Substitutions in a minibinder against phosphopantetheine adenylyltransferase

The target is phosphopantetheine adenylyltransferase: MRTAVYAGSFDPPTNGHLWMIERGLELFDRLVVAIGSNPAKTYTFTVEERMELLRDSLPSCERLTIANFDNRYLVDYAKEVDAQYILRGIRSSDDYEYERVMRHINYDMAPDITTTFLMPPRDIAELSSSMIKGLTGPKGWESIVRRYVPAPVMEKLQDRVS

The starting binder, and first reference: MNPGRRIFLSYLRYLLKHADLSPLERRFVKFMLALAKRFPRAFDFDAFKNVEDARRFVEKSYEVYHDYGYIQNADFADEVSDDDEGDDR

Every structure and binding outcome here comes from computation, not experiment.

Variant 1 is G69→L, at a binder loop glycine whose backbone hydrogen-bonds to target S9. The binder is predicted to hold the target far more loosely than the reference does. Leucine only grazes target S37 and F69, the S9 bond disappears, and binder Q72 leaves target L74 and M102. The loop probably needs glycine's small size or backbone freedom here.

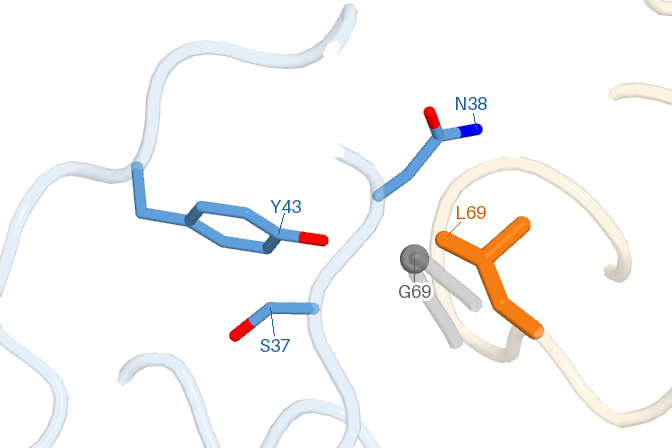
G69→L, with the old binder overlaid on the new pose, the old residue gray, the new orange, and target S37, N38 and Y43 blue. Here and below, any dashes link polar atoms that lie close in one sampled model; some don't hold up in repeat predictions, and the text doesn't count them.

Variant 2, Q72→W, replaces a loop glutamine lying against target L74 and M102. The substitution is predicted to be roughly neutral for binding. Tryptophan keeps M102 and trades L74 for target N106, so the larger ring seems to exchange contacts without a net gain.

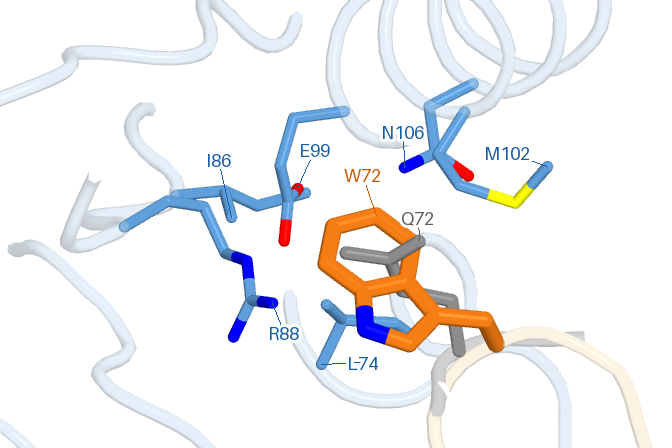
Q72→W with target L74, R88, E99, M102 and N106.

Variant 3 is F43→L + F57→L. Binder F43, in a loop, rests on target V101, and F57, in helix 3, on target E97. Computed affinity stands far below that of the reference. Binder L43 still meets V101, but L57 has no lasting target contact. Leucine may lack the reach and broad surface of the rings, though neither substitution can be blamed alone.

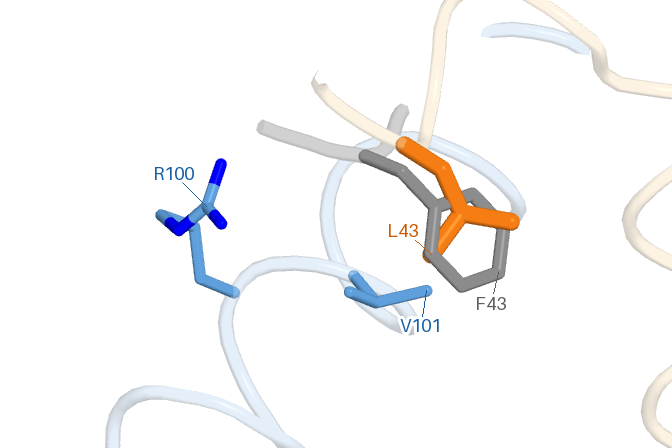
F43→L with target R100 and V101.

Variant 4, L35→A, shortens a helix 2 side chain that contacts target M102 and I105. This raises predicted affinity, and the variant becomes the reference. Alanine just brushes I105, while binder R27, A42 and F57 gain contacts with target P39, H104 and V101, respectively. Removing bulk plausibly lets the surrounding surface settle closer.

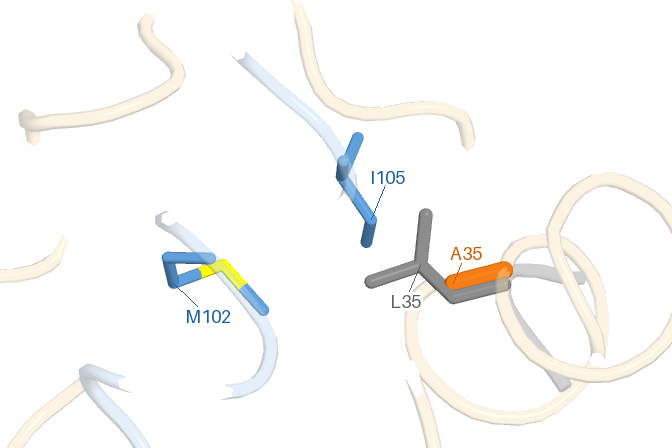
L35→A with target M102 and I105.

Variant 5 is E63→R + Y68→N. Binder E63, in helix 3, has no stable target partner, while loop residue Y68 leans on target R91. Modelled binding moves upward, and both substitutions are carried forward. Binder R63 also lacks a partner, but N68 hydrogen-bonds to target E99 and, backbone to backbone, to S9. Binder Q72 gains a backbone bond to target L74. These bonds may explain the gain, as may removing a negative charge near target D94; the pair is not tested separately.

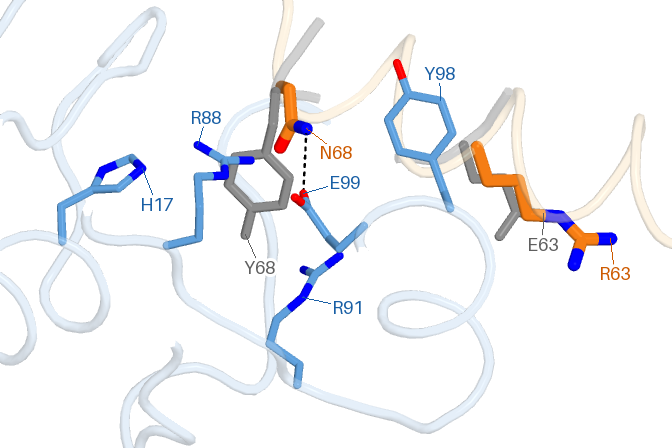
E63→R + Y68→N with target R88, R91, Y98 and E99.

Variant 6, Y70→G, removes a loop tyrosine that sits against target A7, G8, G36, S37 and F69 and hydrogen-bonds to R88. In the prediction it outperforms the reference and replaces it. The glycine backbone bonds to target N38, binder I71 picks up target A7 and S37, and binder Q72 bonds to target E99. The loop apparently rearranges so that isoleucine takes over part of the tyrosine's site.

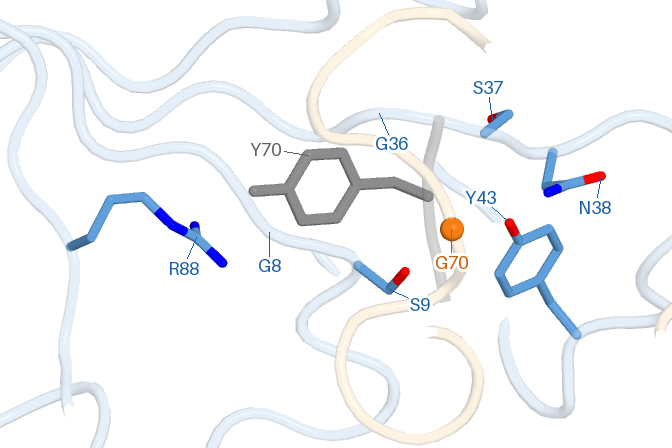
Y70→G with target G8, G36, S37, N38 and R88.

Variant 7, D75→E, lengthens an acidic helix 4 residue that currently just skims target N38. The binder is expected to hold on about as tightly as the reference, so aspartate stays. Glutamate reaches target N71 and Y73, but these contacts bring no evident benefit.

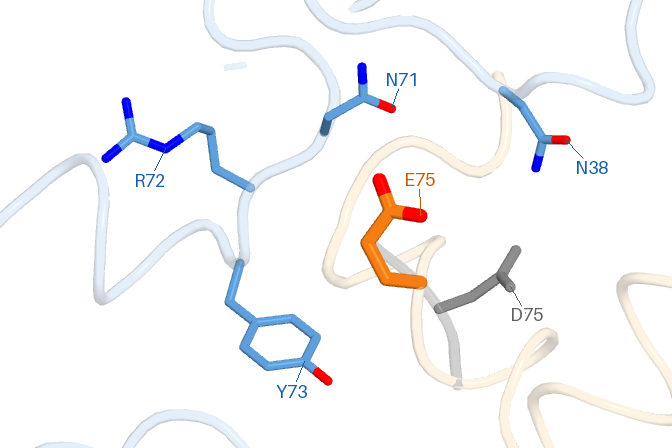
D75→E with target N38, N71, R72 and Y73.

Variant 8 is Q72→P. The glutamine now hydrogen-bonds to target R88 and E99 and contacts M102. The substitution is modelled as about neutral. Proline cannot keep those bonds and only grazes target N38 and Y98. A new backbone bond between binder N73 and target L74 may compensate.

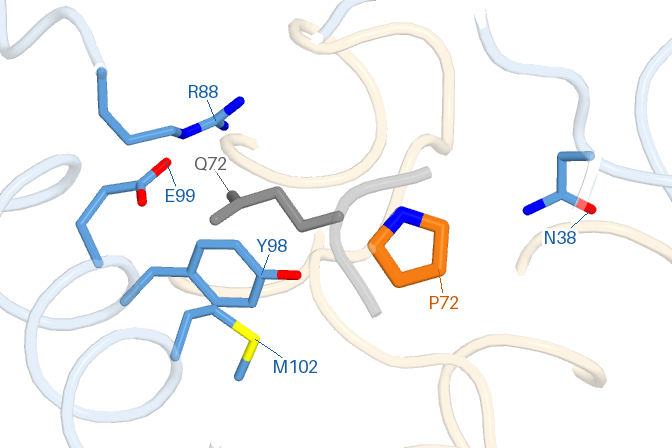
Q72→P with target N38, R88, Y98, E99 and M102.

Variant 9, Q72→M, puts a nonpolar chain in place of that same partner of target R88, E99 and M102. Predicted affinity stands about level with the reference. Methionine makes only faint contact with target Y98. Since three very different replacements are tolerated, this side chain probably contributes little overall. Glutamine is retained.

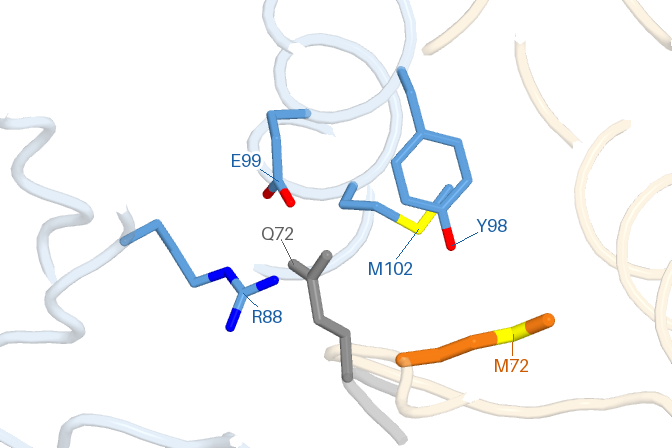
Q72→M with target R88, Y98, E99 and M102.

Variant 10, H66→E, changes a helix 3 residue whose backbone hydrogen-bonds to target K41. It leaves computed affinity essentially unchanged and is not adopted. Glutamate makes the same bond, which presumably depends little on the side chain, and no salt bridge to the lysine appears.

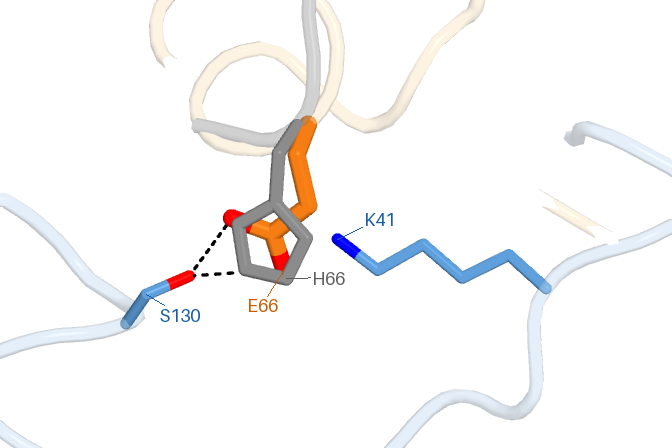
H66→E with target K41 and S130.

Variant 11, G70→K, adds a long, positive side chain where the binder backbone bonds to target N38. Modelled binding moves downward, so glycine stays. Lysine scarcely meets target R88 and Y98, and the N38 bond is lost. Binder D67, N68 and I71 also lose their respective links to target R91, E99 and A7. With both tyrosine and lysine trailing glycine, bulk here seems to disturb the loop's fit.

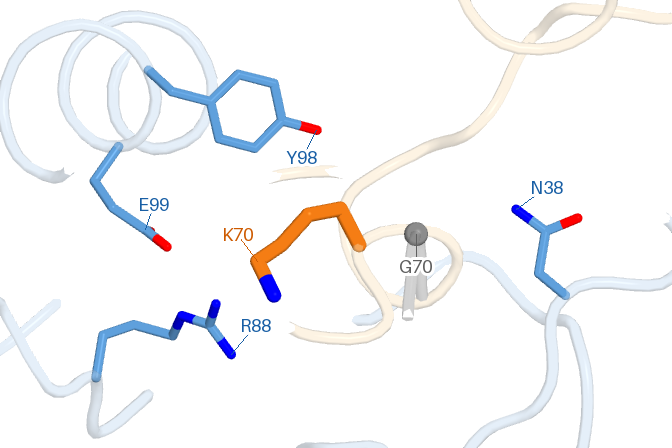
G70→K with target N38, R88, Y98 and E99.

Variant 12, F76→L, replaces a helix 4 ring nestled against target Y73, I105 and M109. It is predicted to outperform the reference and is carried forward. Leucine only brushes Y73, but binder M32 now meets target Y98, and binder D67 hydrogen-bonds to target K41 and S128. As at binder position 35, giving up local packing may allow better seating elsewhere.

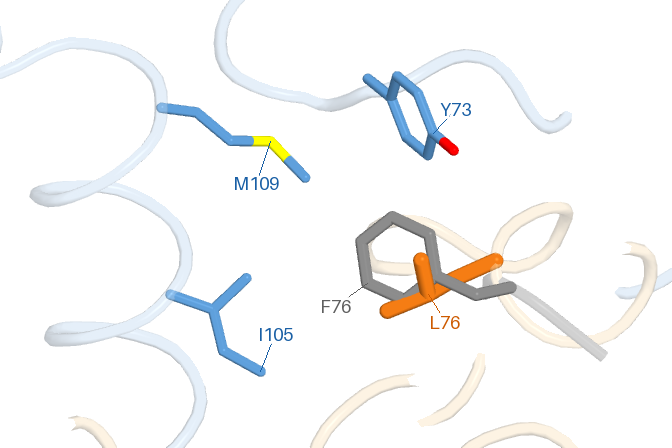
F76→L with target Y73, I105 and M109.

Variant 13, P23→F, changes a helix 2 proline in light contact with target A40. The modelled binder grips about as tightly as the reference, which stays in place. Phenylalanine lies more fully on A40, while binder R27 loses target P39, and the two effects may cancel.

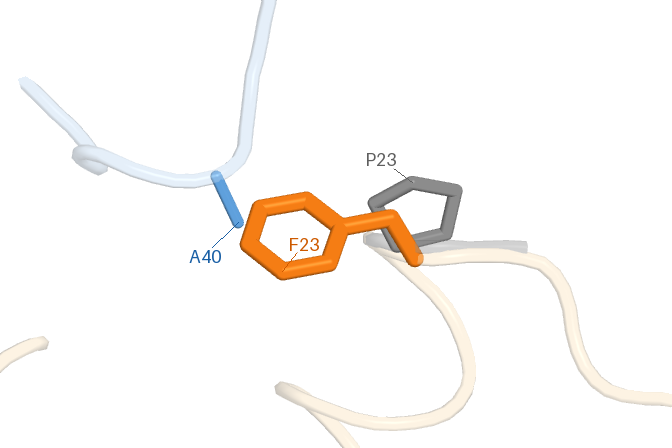
P23→F with target A40.

Variant 14, L76→W, enlarges the leucine that brushes target Y73. The substitution is predicted to be detrimental to binding. Tryptophan both presses against Y73 and hydrogen-bonds to it, yet the contacts that binder M32 and D67 gained with leucine disappear. The large ring probably shifts the binder at a cost that its new contacts do not repay.

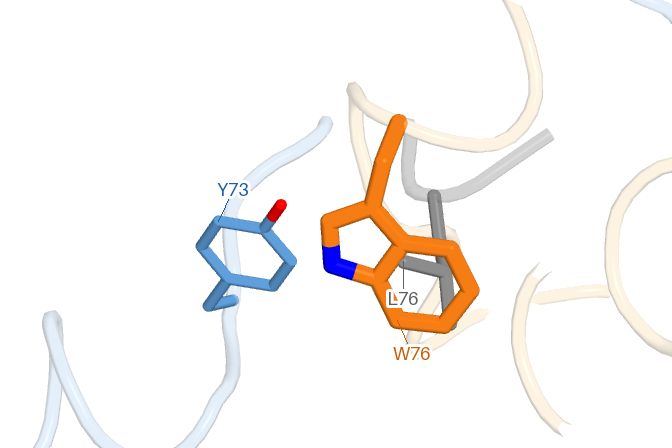
L76→W with target Y73.

Variant 15, L76→V, shortens the same leucine beside target Y73. Computed affinity stands below that of the reference, so leucine remains. Valine sits against Y73, but binder D67 loses its hydrogen bonds to target K41 and S128 and its salt bridge to R91. Smaller is not simply better: leucine's length and shape may set a spacing that neither valine nor the aromatic residues reproduce.

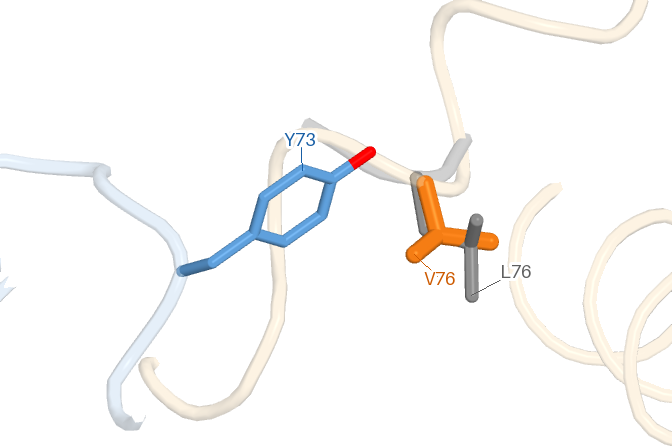
L76→V with target Y73.

Variant 16, N73→Y, replaces a binder loop asparagine that touches target Y73 and hydrogen-bonds to target N106 and the L74 backbone. This lowers predicted affinity and is set aside. The new tyrosine rests on target M102 without either bond, and binder D67, N68 and G69 lose backbone bonds to the target. The compact amide likely anchors the loop in a way the ring cannot.

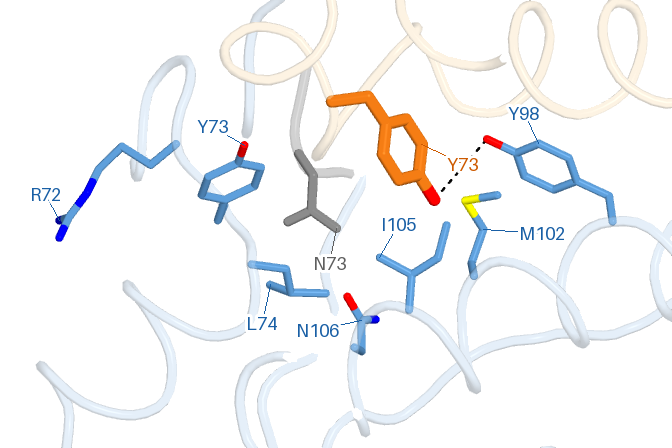
Binder N73→Y with target Y73, L74, M102 and N106.

Variant 17, N68→D, puts a charge on a loop residue whose backbone currently bonds to target R88. In the prediction it roughly matches the reference, and asparagine stays. Aspartate forms a salt bridge with R88 and a backbone bond to target S9, but lies close to negatively charged target E99. Binder D67 also loses bonds to target K41, R91 and S128. The gains and losses plausibly balance.

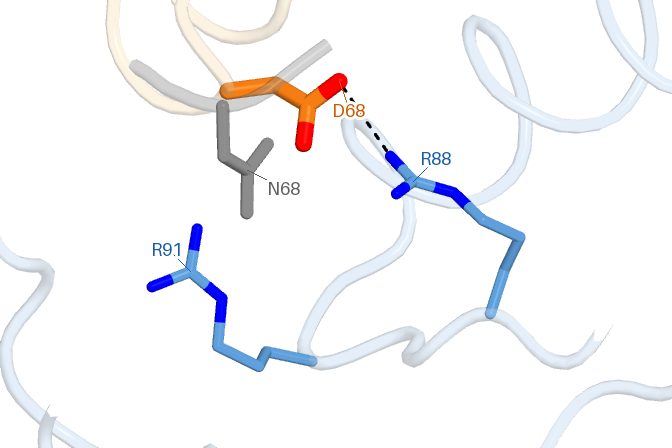
N68→D with target R88 and R91.

The best design overall is variant 12, carrying L35→A + E63→R + Y68→N + Y70→G + F76→L. It is predicted to bind far better than the start, with a confidently modelled interface.

Its sequence: MNPGRRIFLSYLRYLLKHADLSPLERRFVKFMLAAAKRFPRAFDFDAFKNVEDARRFVEKSYRVYHDNGGIQNADLADEVSDDDEGDDR

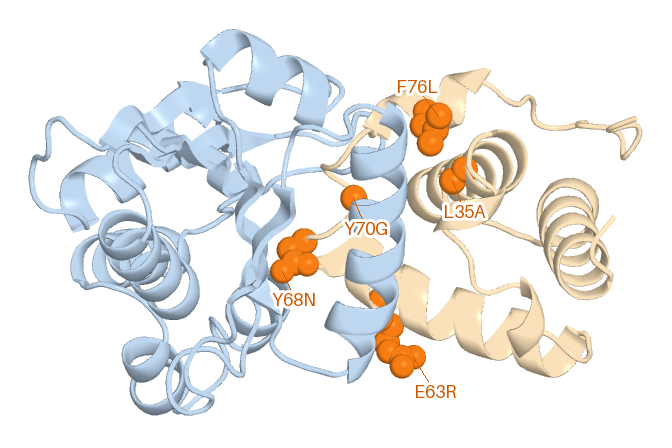
The final complex, with the target pale blue, the binder pale orange, and side chains that differ from the start as orange spheres.

Against this target, the predictions favor a nonpolar surface paired with a closely fitted, hydrogen-bonded loop. Binder F31, M32, F39, F43 and V64 cover the target helix bearing Y98, V101, M102, I105 and M109. Alanine is preferred to leucine at binder position 35, while changing F43 and F57 together to leucine is best avoided.

In and beside the binder loop, they favor glycine at 69 and 70, where larger residues cost predicted affinity, and a small amide at 73 to bond with target L74 and N106. Binder I71 lies against target A7, G8, G36, S37 and F69, and acidic D67 engages target K41, R91 and S128, though neither is varied. Binder R63 and N68 are favored as a pair, with aspartate also tolerated at 68.

At binder position 76, the predictions prefer leucine to both valine and large aromatic rings. The substitutions tried at 23, 66, 72 and 75 make little difference. Extra contact from one side chain appears less valuable than a size and shape that let the rest of the interface fit.